Reshaping a minibinder's interface with a cupin domain

The starting design was an 81-residue minibinder that laid two helices and their connecting loop against its target, a cupin domain from Paludibacterium. Every structure and binding outcome described here was computed rather than measured.

Target sequence: MTAFVLHTLPAAGRLQEPDTDHVLATVRASQLLLINLVPGSYAFESHAHSEYLLCLSGTLVLEDDAGGQAAAQVGEMIEIPPGLRHRFAPTSDAVIVTVAQNG

Starting binder sequence: NIKLIILIEIANLIPEAIIIIKNLKELNEIEQRQQQRQQQGQQQEGELTPAEIERNRKRLQDRLMRTLDNLRKARRELAAQ

The binder's first helix ran along the target loop from Glu45 to His49 and reached the target's Arg28, Arg85 and C-terminal end. The connecting loop rested on the target's Ser41 and Tyr42. The second helix met the target backbone at Ser41 and Ala43 and presented arginines to the target's Asp19, Asp21, Glu45 and Glu51. Each mutant was compared with the parent sequence, the best design up to that point. All mutations were in the binder.

Mutating Glu9 to Gln and Leu13 to Tyr was predicted to weaken binding. In the first helix, Glu9 had formed a salt bridge with the target's Arg28, and Leu13 had packed against the target's Ala29 and Asn102. The mutant could not be docked reliably. Either the lost charge or the bulky ring might have been responsible.

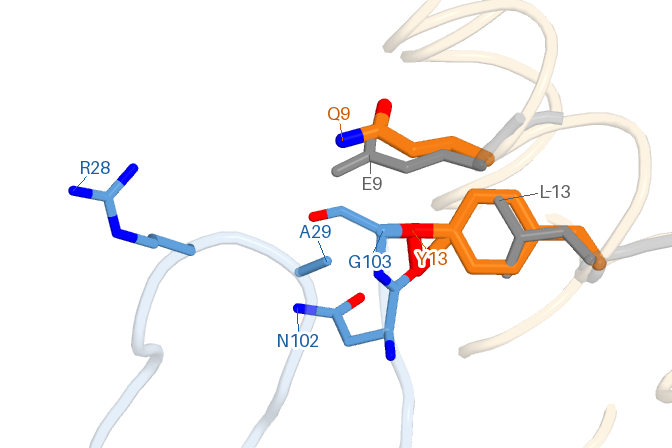
Glu9 to Gln and Leu13 to Tyr near the target's Arg28, Ala29 and Asn102, with old side chains gray, new ones orange and target residues blue. Only one of the repeated predictions is pictured each time, with dashes for its possible hydrogen bonds; the text goes by what most predictions agree on, which may be fewer bonds.

Ile5 to Met with Asn12 to Gln also weakened predicted binding, and the binder's placement became uncertain. Ile5 had only grazed the target's Arg28, whereas Asn12 had fitted against the target's His49 and Gly103. The longer glutamine may have spoiled that fit, although it was not tested alone.

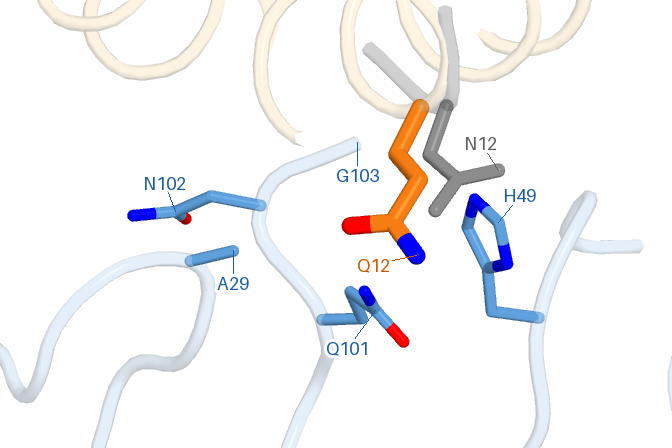
Asn12 to Gln beside the target's His49, Asn102 and Gly103.

Asn56 to Gln, in the second helix, was predicted to strengthen binding greatly. Asparagine had hydrogen-bonded to the target backbone at Ala43. Glutamine kept that bond, added one to the backbone of Ser41 and packed against Tyr42. An extra methylene group apparently let the amide span this loop. The binder's Glu52 also gained contact with the target's Gly40, although Arg63 lost its hydrogen bond to the target's His47. This mutant became the parent sequence.

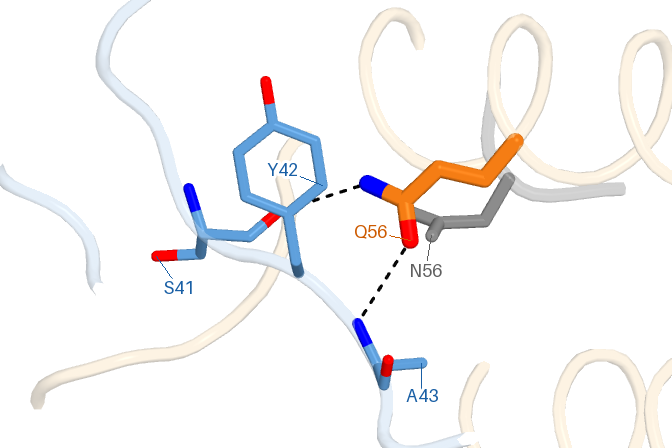
Asn56 to Gln beside the target's Ser41, Tyr42 and Ala43.

Replacing Glu52 with Leu greatly weakened predicted binding and left no reliable model of the complex. One turn before Gln56, the glutamate had lain against the target's Gly40 and Ser41 and hydrogen-bonded to the Ser41 backbone. A leucine side chain cannot make that bond, which probably contributed to the loss.

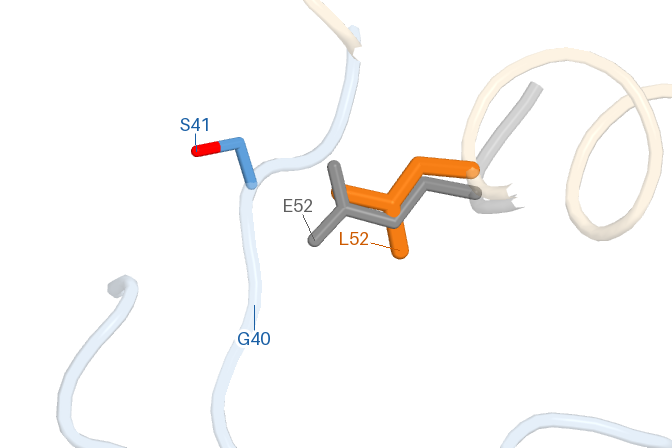
Glu52 to Leu beside the target's Gly40 and Ser41.

With Arg66 changed to His, binding was predicted to weaken. This second-helix arginine had packed against the target's Asp21, Val23 and Gln31, forming a salt bridge with Asp21 and a hydrogen bond with Gln31. Histidine still engaged Gln31 and bonded to the target's Ala29 backbone, but lost Asp21 and Val23. Being shorter and mostly uncharged, it was presumably a poor partner for the aspartate.

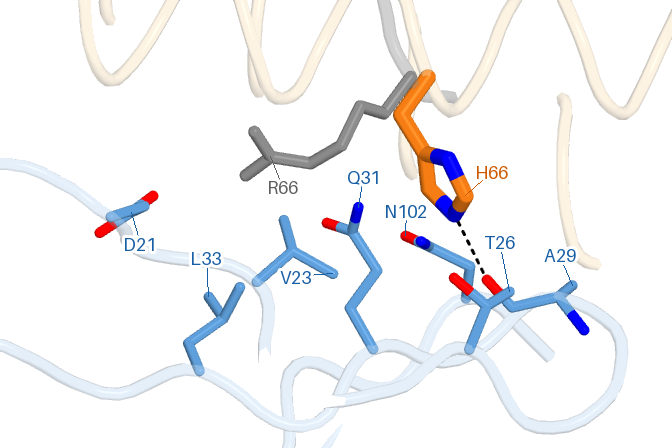
Arg66 to His among the target's Asp21, Val23, Ala29 and Gln31.

Ile19 to Val together with Asn70 to Ala strengthened predicted binding. In the first helix, valine kept isoleucine's packing on the target's His47 and Ala48 but no longer touched Ser46. In the second, alanine gave up asparagine's packing and hydrogen bond at the target's Ala29. These losses did not explain the gain. Alanine favors helices more than asparagine does, which may have helped, but neither mutation was isolated. Both entered the parent sequence.

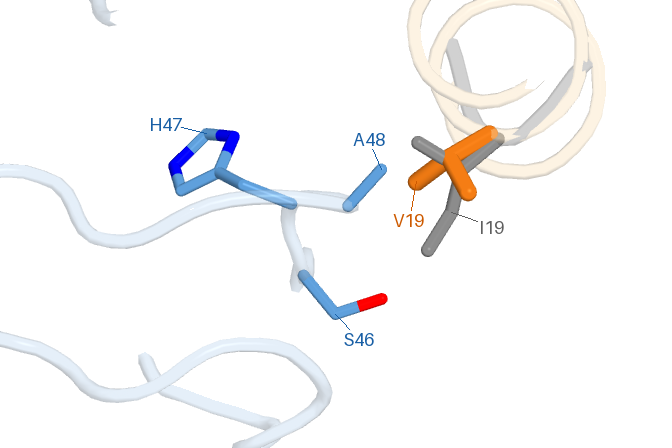
Ile19 to Val beside the target's Ser46, His47 and Ala48.

Glu52 to Arg was predicted to weaken binding. Arginine formed a salt bridge with the target's Asp19 and hydrogen bonds with Tyr42 and the Pro39 backbone, but abandoned glutamate's bond to Ser41. The binder's Gln56 also lost its hold on the target's Ser41 and Tyr42. The new interactions seemingly failed to repay the disturbance at this loop.

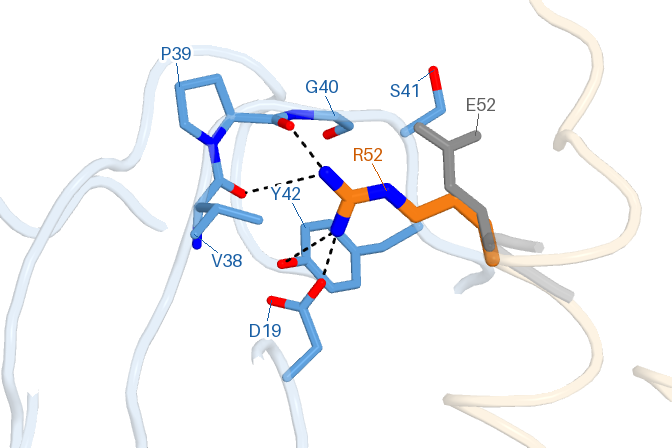
Glu52 to Arg among the target's Asp19, Pro39, Ser41 and Tyr42.

Substituting Phe for Ile30 weakened binding in the prediction. The first-helix isoleucine had just brushed the target's Ala43, and phenylalanine made no persistent contact. Elsewhere, Glu52 lost the target's Gly40, Arg55 lost its packing on the target's Pro18, and Gln56 lost its bond to the target's Ser41. The larger ring may have acted indirectly by shifting the second helix.

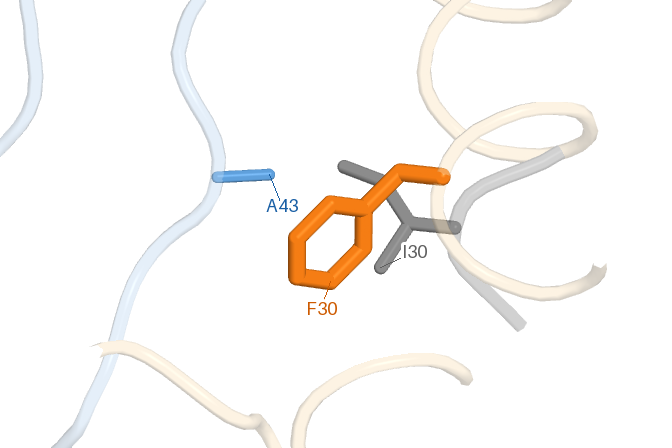
Ile30 to Phe near the target's Ala43.

The mutant combining Leu13 to Val and Glu52 to Ser was expected to bind more weakly. Valine scarcely reached the target's Ala29 and Asn102, where leucine had packed. Serine preserved the hydrogen bond to the target's Ser41 backbone but not glutamate's packing on Gly40 and Ser41. Both side chains were shorter, and either might have loosened the fit.

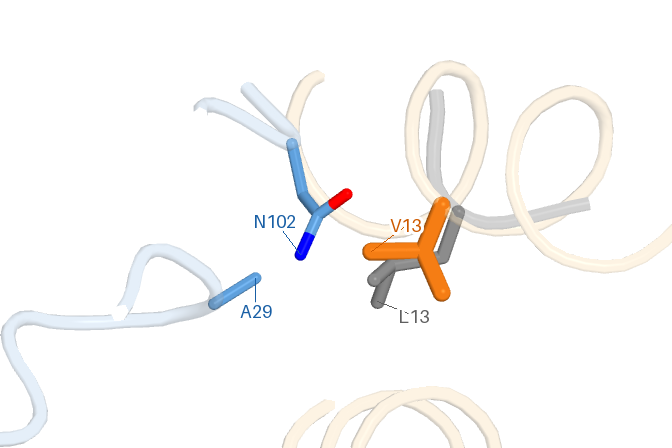
Leu13 to Val beside the target's Ala29 and Asn102.

Leu13 to Arg and Leu48 to Met together weakened predicted binding. Arginine only skimmed the target surface that Leu13 had covered. In the connecting loop, methionine kept leucine's contacts with the target's Ser41 and Tyr42 and extended to Ala43. Meanwhile, Gln56 traded the target's Ser41 and Tyr42 for a hydrogen bond to Glu45. Methionine may have displaced it, though the arginine could also have been costly.

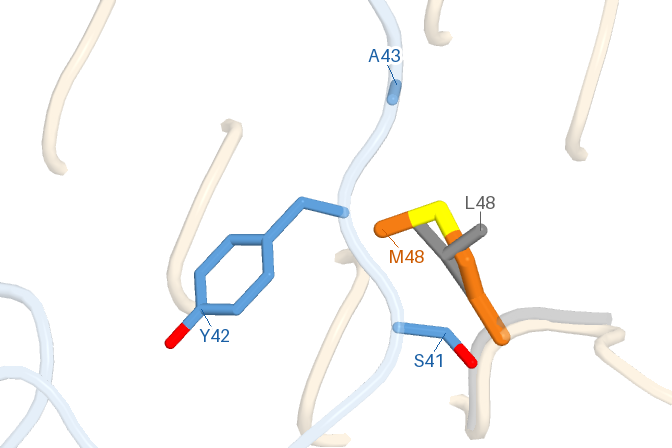
Leu48 to Met beside the target's Ser41, Tyr42 and Ala43.

Ile5 to Leu paired with Glu52 to Val was predicted to weaken binding sharply. Leucine lost isoleucine's faint contact with the target's Arg28. Valine hardly met the target's Ser41, and both position 52 and Gln56 lost their bonds to its backbone. The earlier result with leucine alone at position 52 made valine the likelier cause.

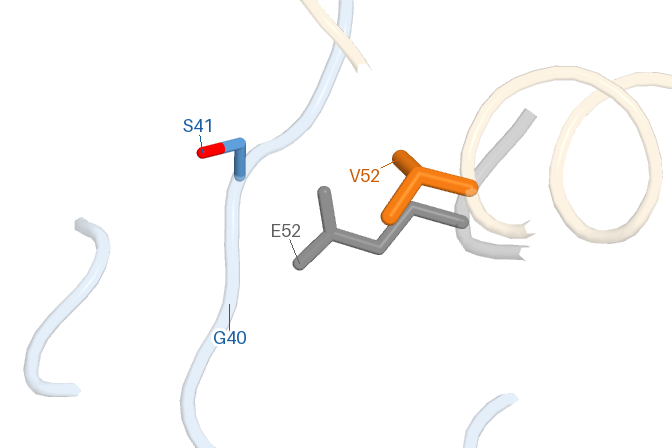
Glu52 to Val beside the target's Gly40 and Ser41.

Predicted binding weakened greatly when Leu48 to Met was combined with Leu60 to Tyr. In the second helix, Leu60 had been only marginally in contact with the target's Glu45, whereas tyrosine packed against it and formed a hydrogen bond. Yet methionine again reached the target's Ala43, and Gln56 again lost Ser41 and Tyr42. The recurrence pointed to methionine as the source of that disturbance, but tyrosine's share in the outcome remained unknown.

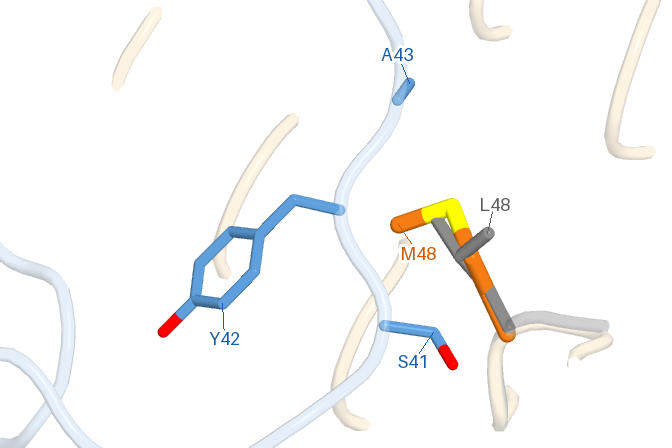
Leu48 to Met against the target loop from Ser41 to Ala43.

Pro15 to Ala, in the first helix, weakened predicted binding. Both residues lay only lightly against the target's Ala48, so the contacts offered no explanation. Proline restricts the backbone and may have held this part of the helix in a useful shape.

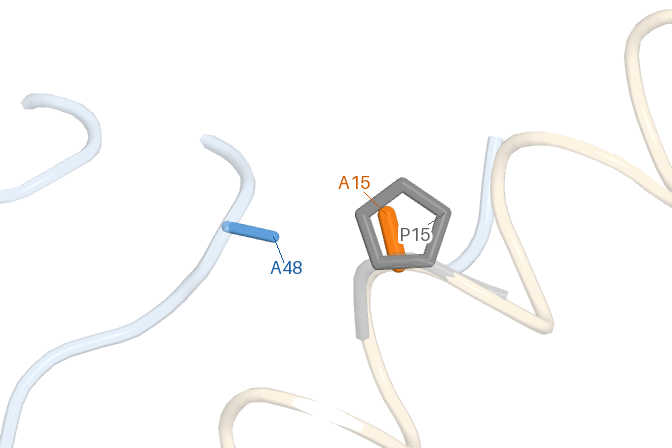
Pro15 to Ala near the target's Ala48.

Changing Asn12 to Val was predicted to weaken binding severely. Valine still packed on the target's His49, bonded to it through the binder backbone, and touched Gln101 in place of Gly103. Considered with the earlier glutamine mutant, this suggested that the site preferred asparagine's combination of small size and polarity.

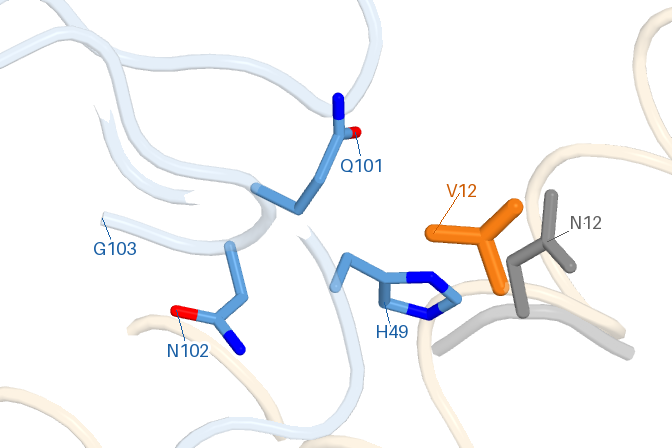
Asn12 to Val among the target's His49, Gln101 and Gly103.

A large weakening of predicted binding followed Glu26 to Pro with Glu52 to Asp, and no dependable docked structure emerged. Proline could not reproduce Glu26's salt bridge with the target's Arg85 and risked kinking the first helix. Aspartate kept Glu52's charge but shortened its reach toward the target's Ser41. The two effects could not be separated.

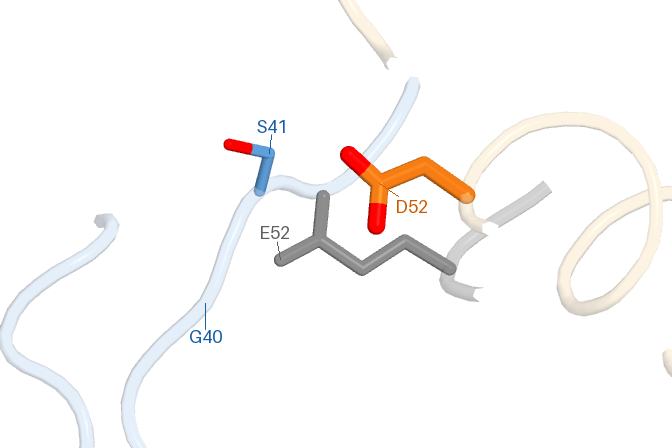
Glu52 to Asp beside the target's Gly40 and Ser41.

Leu60 to Arg was predicted to strengthen binding. Where leucine had scarcely reached the target's Glu45, arginine packed against it and formed a salt bridge, joining the binder's Arg59 at that carboxylate. A long, positive side chain evidently suited this acidic spot. The binder's Glu16 also regained packing on the target's Ala48, and the mutation was kept.

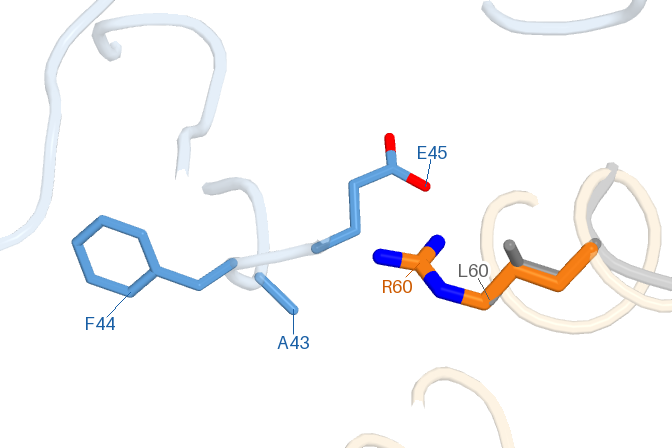
Leu60 to Arg near the target's Phe44 and Glu45.

The best design thus carried Ile19 to Val, Asn56 to Gln, Leu60 to Arg and Asn70 to Ala. It had a confidently modelled interface and was predicted to bind far more strongly than the starting design.

Final binder sequence: NIKLIILIEIANLIPEAIVIIKNLKELNEIEQRQQQRQQQGQQQEGELTPAEIERQRKRRQDRLMRTLDALRKARRELAAQ

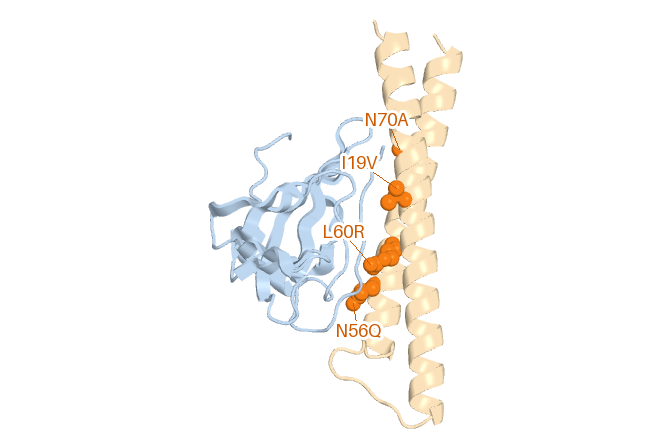
The final complex, with the target pale blue, the binder pale orange and side chains that differ from the start as orange spheres.

For this target, the predictions favored polar side chains long enough to engage the loop from Gly40 to Ala43, namely binder Glu52 and Gln56, with Leu48 alongside. They favored arginines at binder positions 55, 59, 60, 63 and 66 facing the target's acidic residues, although only 60 and 66 were varied. On the first helix, the preferred design kept Asn12, Leu13 and Pro15, a compact hydrophobic residue at 19, and Glu9 and Glu26 opposite the target's arginines, though several of these were changed only in pairs. The predictions argued against hydrophobic residues at 12 or 52, reversed charge at 52, histidine at 66 and a bulky ring at 30, and especially against buying new contacts at the cost of the hydrogen bonds to the target's Ser41 backbone.